The binder covered a largely hydrophobic patch on a nucleotidyltransferase domain-containing protein from Actinomycetota. Two helical segments and a short strand of this target presented a proline, leucines and valines, with charged side chains around the rim.

Target sequence: MGSLPVTELRDLLTAHRAAVLDLLARRGAVNPRVFGSVARGDADTASDIDLLIELPGVRPGAELMAVLALAHELSELLGVKVDVVTNRLLRGGLSRAVQDDATPL

Starting sequence of the 70-residue minibinder: SKEERELAQKIRDLEVAIEIIREFIAETKRKLDNEPESDGLRAELMKLYKFFQVYEAELEALYAEAMALA

Structure prediction before any mutation:
Amino acid sequence: MGSLPVTELRDLLTAHRAAVLDLLARRGAVNPRVFGSVARGDADTASDIDLLIELPGVRPGAELMAVLALAHELSELLGVKVDVVTNRLLRGGLSRAVQDDATPL
Amino acid sequence: SKEERELAQKIRDLEVAIEIIREFIAETKRKLDNEPESDGLRAELMKLYKFFQVYEAELEALYAEAMALA
């Protein structure tokens, strides 16, 4: 297999979609959406993948641990930095813009 | 009451989560002292402050709810 093109982080997500969804499901994450530069189509290989998820019924300590673990595990799977947020973590100025940018995984 | 027990549990869960976040912040700051140009550690620290801000605001709201039940 050749290396992935520099500008195609969205294609990376598509190529690993099943594995990404499986990791999310194992931690109870639902409704995954991509936002930020990848969602806008202006990402490069230095860009992070920004992922918005929901963790229904998950307590704050478990939410913290799930978000940190998913960020690590997805980064390992994809070979690029993945940042994971939830709607609760969007409080403080990001929520409307992120939800407007966000597209289903 | 059942309502009071559930509220107390939510408060304890947030208090534990905030304590964990404080420990992670302290450790990340120590690492950043050793690698002051690390964008990765700086980004991690900012994410931890975001967790702290959100959970602390929720805890304050729960304390207010608990006082209203008293």

Two binder helices met this surface. The first lay against target Pro60, Leu64 and Leu68, while the second reached across to target Asp83, Arg88 and Leu89. All structures were computed, and every verdict on binding came from a predicted assessment of the interface, with nothing measured. Each trial made replacements in the current lead, the best binder up to that point, beginning with the starting design.

## Trial 1: K47S+E58V

On the binder's second helix, Lys47 formed a salt bridge with target Asp83 and a hydrogen bond to the backbone of target Val84, while Glu58 paired with target Arg88. With serine and valine in their places, the design was predicted to bind far worse. No reliable pose emerged. Removing two charge pairs was a plausible cause, though their costs could not be separated.

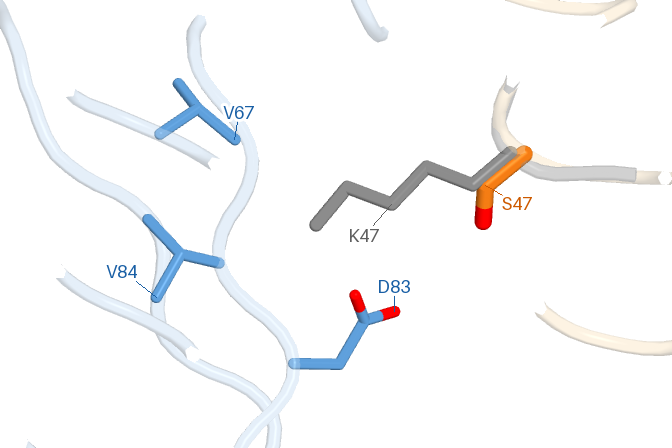
K47S laid onto the lead's pose near target Val67, Asp83 and Val84, with the old side chain gray, the new one orange and target residues blue. Dashes in these pictures mark polar contacts in a single prediction; the discussion ignores those that don't recur across predictions.

## Trial 2: D13F+E58T

Binder Asp13, on the first helix, paired with target Arg59 and touched Pro60; binder Glu58 paired with target Arg88. Predicted binding was greatly reduced, and the binder's placement became uncertain. Neither phenylalanine nor threonine offered the arginines a negative charge, which may have mattered.

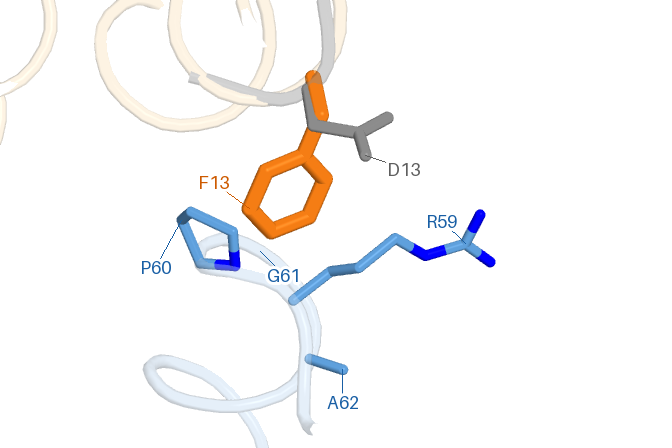
D13F overlaid on the lead's pose beside target Arg59 and Pro60.

## Trial 3: F51L+E58M

Leucine replaced binder Phe51, which nestled among target Leu64, Val67 and Leu89, and methionine replaced the glutamate facing target Arg88. By the model, this variant was much less likely to bind. It had no dependable pose, so any reason was tentative: leucine may have underfilled the ring's space just as a salt bridge disappeared.

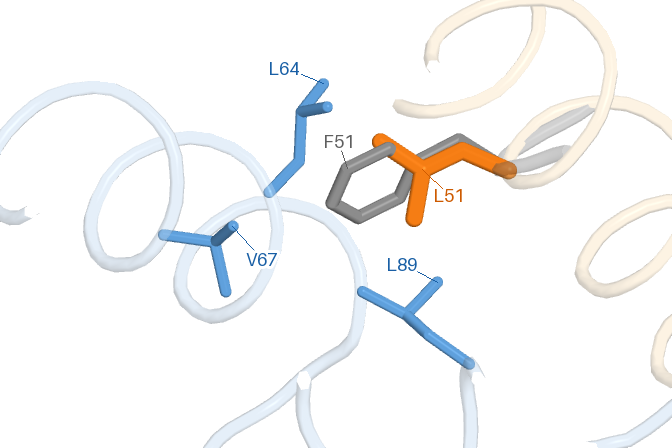
F51L on the lead's pose, among target Leu64, Val67 and Leu89.

## Trial 4: F24H+G40E

Binder Phe24, on the first helix, rested on target Leu68, whereas binder Gly40, on the second, had no lasting contact with the target. Predicted binding improved greatly, and this design became the current lead.

His24 touched both target Met65 and Leu68. Elsewhere, binder Leu48 gained a contact with target Leu68, and binder Phe51 with target Val85. The smaller ring may have let the helices settle more snugly. Glu40 found no steady partner, but glutamate suits a helix better than glycine does, so either replacement could have helped.

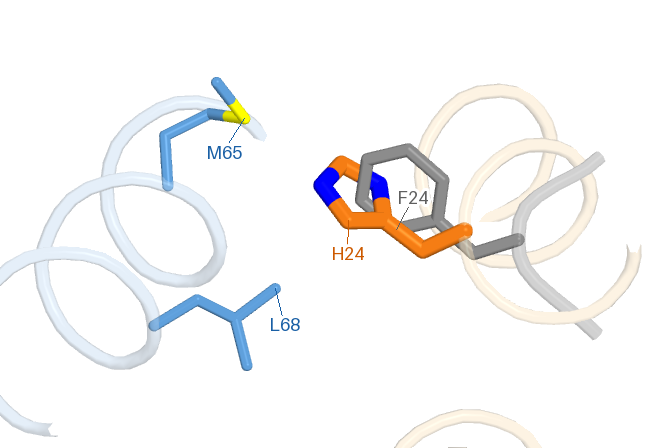
F24H beside target Met65 and Leu68.

## Trial 5: K47R+F51L

In the new lead, Lys47 paired with target Asp83 near the like-charged target Lys81, and Phe51 lay against target Val67, Val85 and Leu89. The variant was predicted to bind much worse, and the model could not place it with confidence. Both replacements kept their chemical class, which suggested that shape mattered at one or both positions.

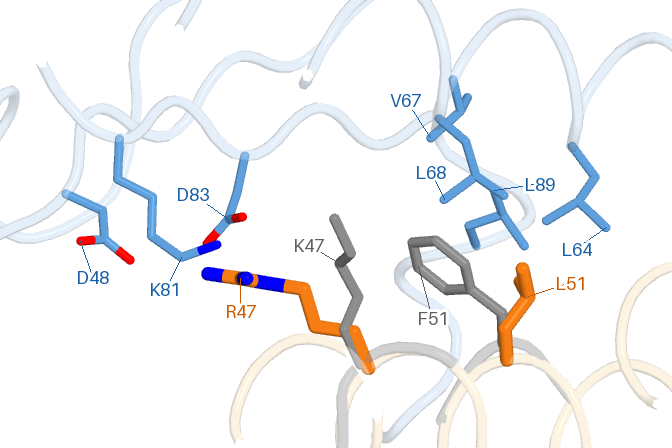
K47R+F51L superimposed on the lead's pose, with target Val67, Lys81, Asp83 and Leu89.

## Trial 6: F51G+E58F

This pair removed the binder ring touching target Val67, Val85 and Leu89, and put a ring in place of the glutamate paired with target Arg88. Predicted binding fell sharply, with no trustworthy pose. Glycine probably left a cavity and loosened the helix, which a phenylalanine two turns away was unlikely to repair.

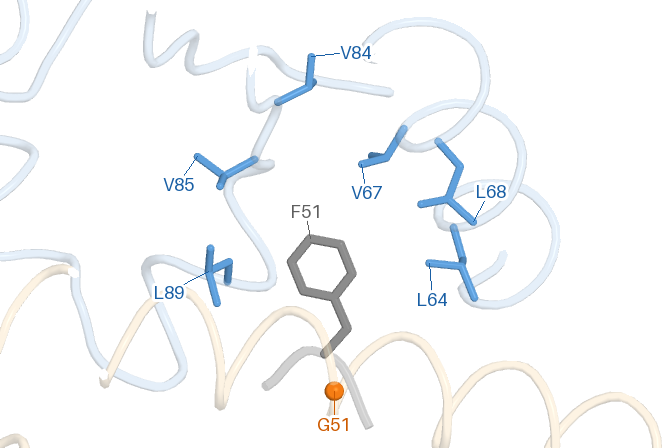
F51G with target Val67, Val85 and Leu89.

## Trial 7: D13F+F51V

Binder Asp13 lay against target Arg59 and Pro60, forming a salt bridge with the arginine, and binder Phe51 occupied the hydrophobic centre. The model rated the variant far less likely to bind and left its position unresolved. Valine is short and branches near the backbone, so poorer packing may have compounded the lost charge pair.

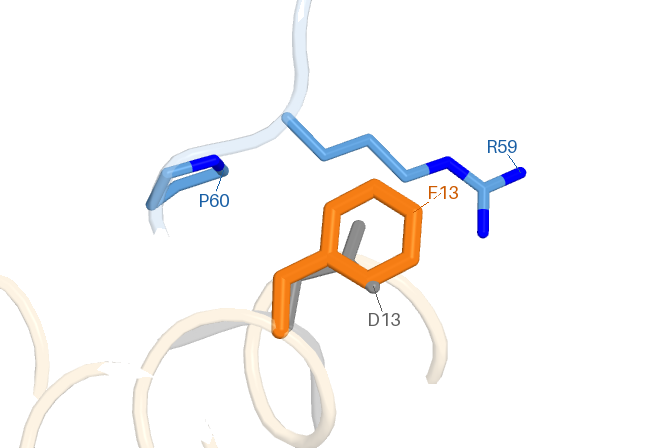
D13F set onto the lead's pose next to target Arg59 and Pro60.

## Trial 8: K47Y+Y55K

Binder Lys47 paired with target Asp83. Binder Tyr55 touched target Pro60, Leu64, Arg88 and Leu89, and hydrogen-bonded to the target's Glu63 and Pro60 backbone. Exchanging the two residue types greatly reduced predicted binding. No convincing pose remained. Lysine probably could not reproduce tyrosine's broad ring and well-placed hydroxyl, and tyrosine brought no charge for the aspartate.

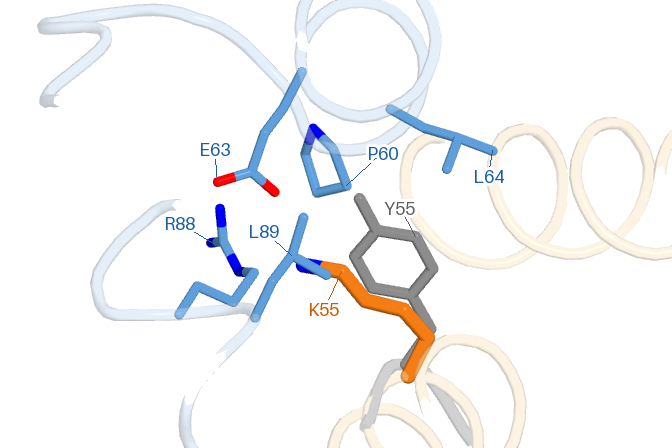
Y55K on the lead's pose, surrounded by target Pro60, Glu63, Leu64, Arg88 and Leu89.

## Trial 9: E44M+V54K

On the second helix, binder Glu44 only grazed target Leu68 and Lys81, while binder Val54 leaned on target Arg88 and Leu89. The resulting design was predicted to bind far worse and could not be positioned reliably. A lysine beside the target arginine may have caused repulsion, although the methionine could also have contributed.

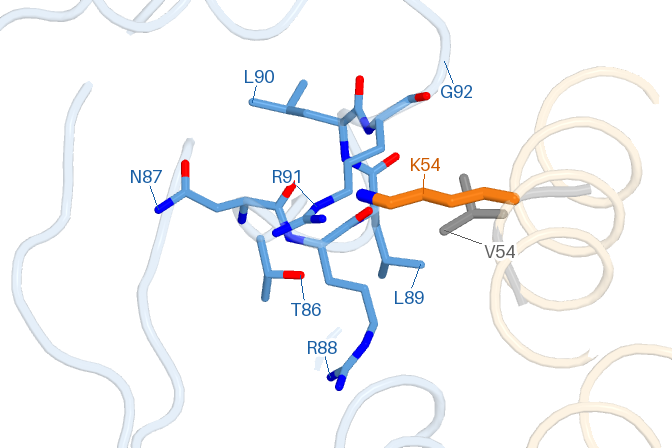
V54K overlaid on the lead's pose near target Arg88, Leu89 and Arg91.

## Trial 10: F51W+E58K

Tryptophan enlarged the binder ring against target Val67, Val85 and Leu89, and lysine reversed the charge facing target Arg88. Binding became much less likely, by the model, and no clear pose emerged. Crowding at the centre and repulsion at the rim were both reasonable explanations.

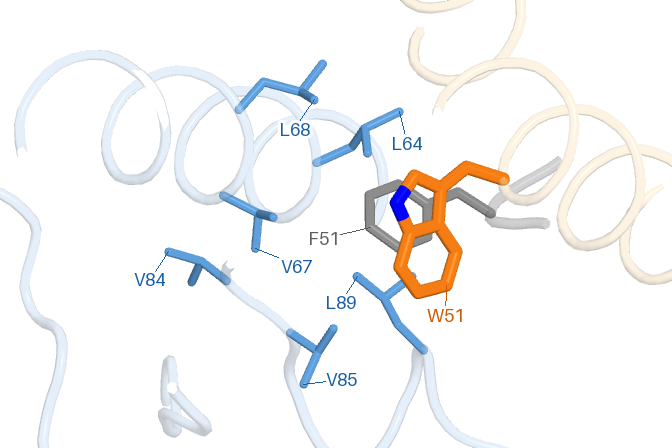
F51W among target Val67, Val85 and Leu89.

## Trial 11: H24R+E58Q

Binder His24 rested on target Met65 and Leu68, and binder Glu58 both touched and formed a salt bridge with target Arg88. Predicted binding dropped steeply. Arg24 merely brushed target Leu68, and Gln58 hardly reached target Arg88. Both contacts had thinned, perhaps because arginine suited the nonpolar surface poorly and glutamine lacked the attracting charge.

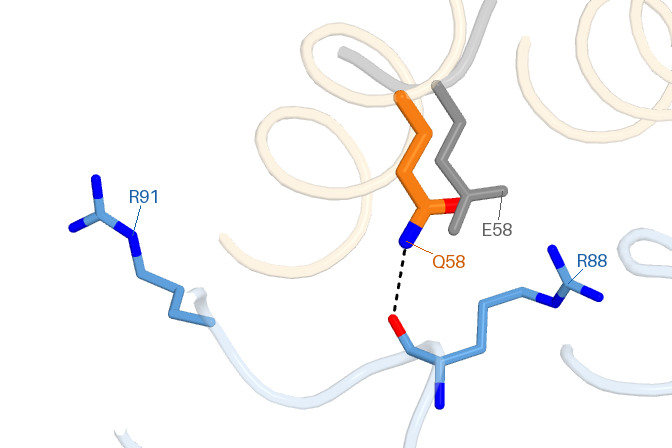
E58Q beside target Arg88 and Arg91.

## Trial 12: H24V+F52K

Valine replaced the binder histidine on target Met65 and Leu68, and lysine replaced binder Phe52, a second-helix residue with no consistent target contact. The design was predicted to bind better and became the current lead, carrying Glu40 with it.

Val24 touched only target Leu68, and Lys52 made no steady contact, so the contacts did not explain the gain. A compact hydrophobic side chain may have sufficed at position 24, or lysine may have suited a position outside the interface.

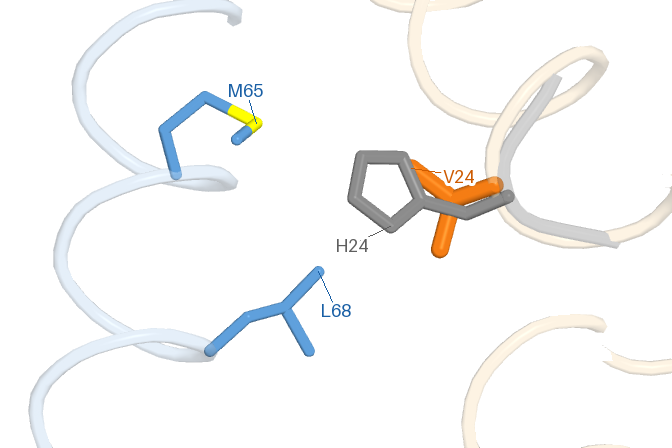
H24V with target Met65 and Leu68.

## Trial 13: A17F+E40Y

Binder Ala17, on the first helix, sat against target Pro60, and binder Glu40 now lightly touched target Lys81. With two aromatic replacements, predicted binding was much reduced and the pose was uncertain. Phenylalanine may have been too bulky for the close approach to the proline, though its effect was not isolated.

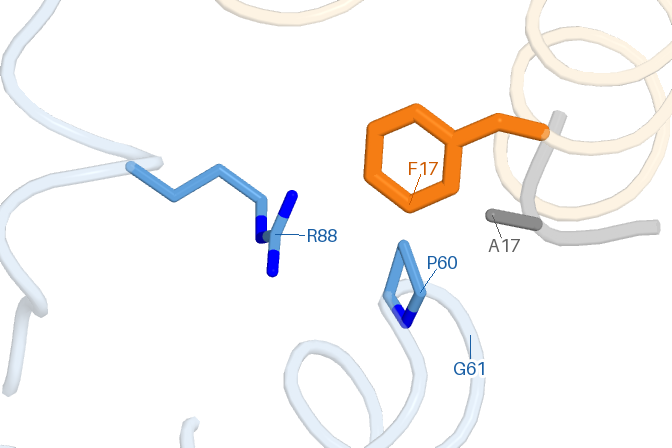
A17F near target Pro60, Gly61 and Arg88.

## Trial 14: A17D+E40D

Aspartate went into the same two binder positions, replacing the alanine on target Pro60 and the glutamate skimming target Lys81. This version was predicted to bind far worse.

Asp17 touched target Gly61 and lay near the like-charged Glu63, while Asp40 still skimmed target Lys81. Binder Ile20, Leu48 and Phe51 lost contact with target Gly61, Leu68 and Val67, respectively, although binder Val54 gained target Arg91. Repulsion at position 17 may have shifted the whole binder.

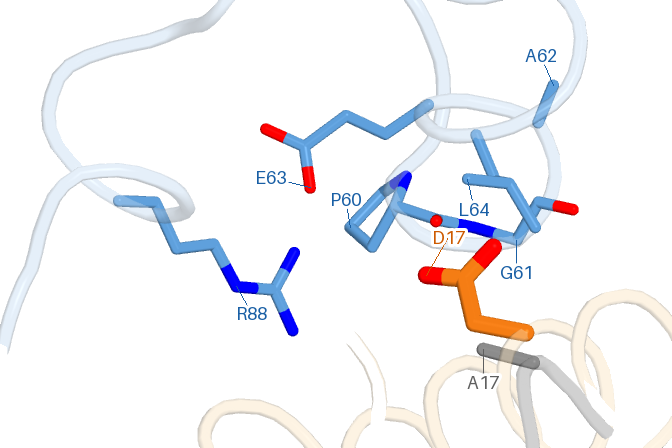
A17D with target Pro60, Gly61 and Glu63.

## Trial 15: F51M+V54Q

Binder Phe51 covered target Val67, Val85 and Leu89, and binder Val54 met target Arg88 and Leu89. The model judged the variant much less likely to bind.

Met51 touched target Leu64 and Leu89 but neither valine, and Gln54 touched target Leu89 and Arg91. Binder Ile20 lost target Gly61. A new salt bridge between binder Glu44 and target Lys81 apparently could not make up for the altered packing.

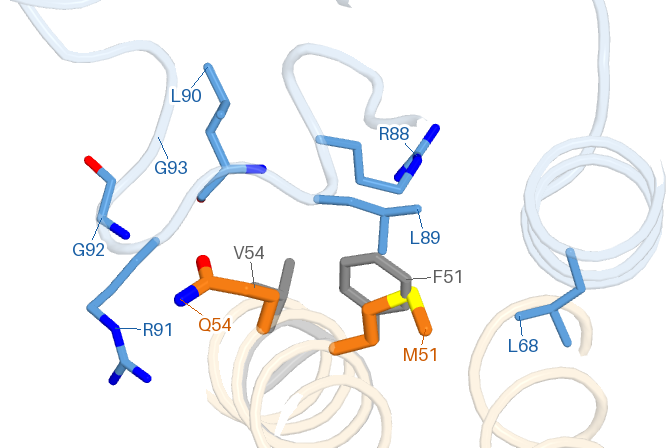
F51M+V54Q near target Leu68, Arg88, Leu89 and Arg91.

## Trial 16: L14K+E58R

Binder Leu14, on the first helix, rested on target Pro60, and in this lead Glu58 formed salt bridges with both target Arg88 and Arg91. Predicted binding declined greatly, leaving no credible pose. Two new positive charges near these arginines were probably repelled.

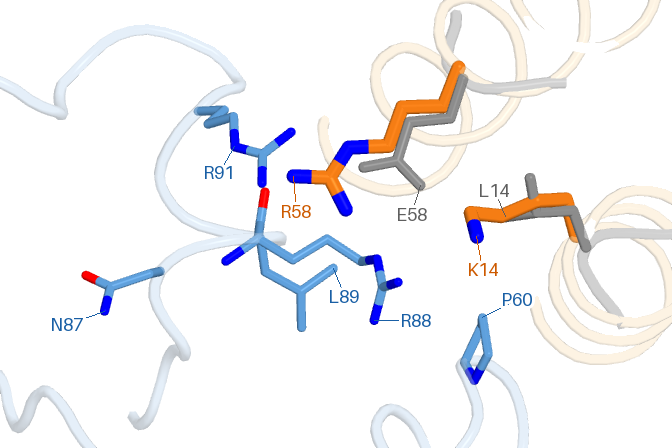
L14K+E58R laid onto the lead's pose, with target Pro60, Arg88 and Arg91.

## Trial 17: A17L+K47I

Leucine replaced the binder alanine against target Pro60, and isoleucine replaced the lysine paired with target Asp83. The design was predicted to bind much worse, and its placement was doubtful. Extra bulk at position 17, the missing salt bridge, or both could have been responsible.

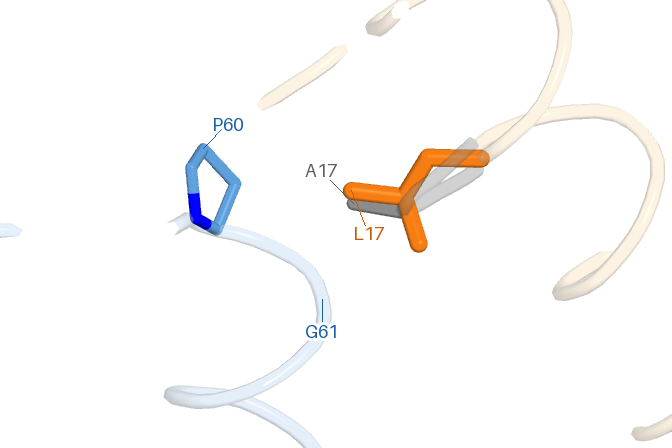
A17L beside target Pro60 and Gly61.

## Trial 18: K47N+E58Q

Neutral amides replaced binder Lys47, the partner of target Asp83, and binder Glu58, the partner of target Arg88 and Arg91. By the model, binding was far less likely.

Asn47 scarcely reached target Asp83, and Gln58 hydrogen-bonded to the backbone of target Arg88. Binder Val54 traded target Arg88 for Arg91. Polarity alone seemed a poor substitute for the charge pairs.

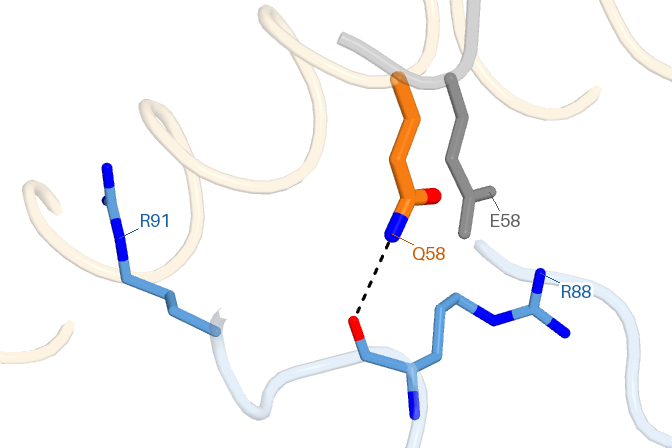
E58Q with target Arg88 and Arg91.

## Trial 19: L14Y+E58Y

Tyrosines replaced binder Leu14, on target Pro60, and binder Glu58, paired with target Arg88 and Arg91. Predicted binding was about unchanged, and the current lead was kept.

Tyr14 retained the contact with target Pro60 and also touched and hydrogen-bonded to target Arg88. Tyr58 lay against that arginine too, while binder Val54 lost contact with it. The new interactions may have offset the lost salt bridges, since aromatic rings can pack well against arginine.

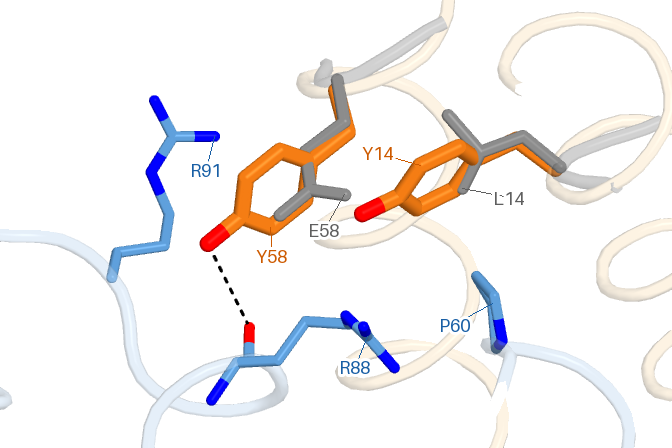
L14Y+E58Y around target Pro60, Arg88 and Arg91.

## The overall best and what the predictions favored

The best design came from trial 12. It differed from the start by F24V+G40E+F52K and was predicted to bind far better, with a confidently modelled interface.

Final sequence: SKEERELAQKIRDLEVAIEIIREVIAETKRKLDNEPESDELRAELMKLYKFKQVYEAELEALYAEAMALA

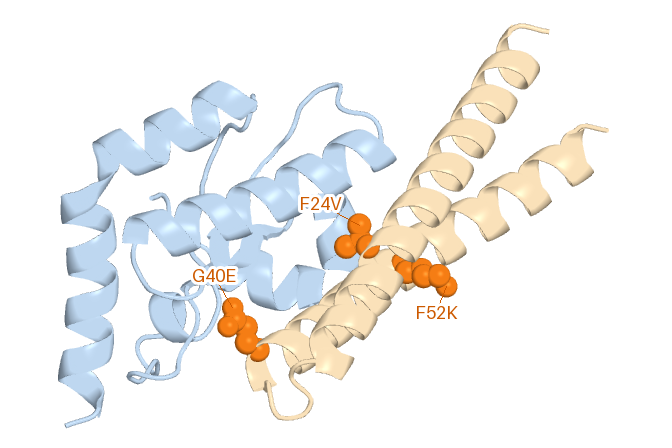
The final complex, with the target pale blue, the binder pale orange and the side chains that differ from the start as orange spheres.

The predictions favored an aromatic centre on the binder's second helix: Phe51 against target Val67, Val85 and Leu89, and Tyr55 combining packing with hydrogen bonds to the target's Glu63 and Pro60 backbone. Nonpolar Leu48 and Val54 flanked this centre. On the first helix, Leu14, a small Ala17, Ile20, Ile21 and a compact Val24 covered the target from Pro60 to Leu68.

At the rim, the model favored complementary charges: binder Asp13 for target Arg59, binder Lys47 for target Asp83, and binder Glu58 for target Arg88 and Arg91. Tyrosines at both 14 and 58 were the only tested alternative to Glu58 that preserved predicted binding. Each improvement paired a smaller residue at binder position 24 with a charged one at a position lacking steady target contact.

The predictions argued against replacing the binder's central rings, adding bulk or negative charge at 17, giving up the lysine at 47, or placing positive charges near the target's arginines. Because replacements always came in pairs, these preferences for individual positions remained inferences.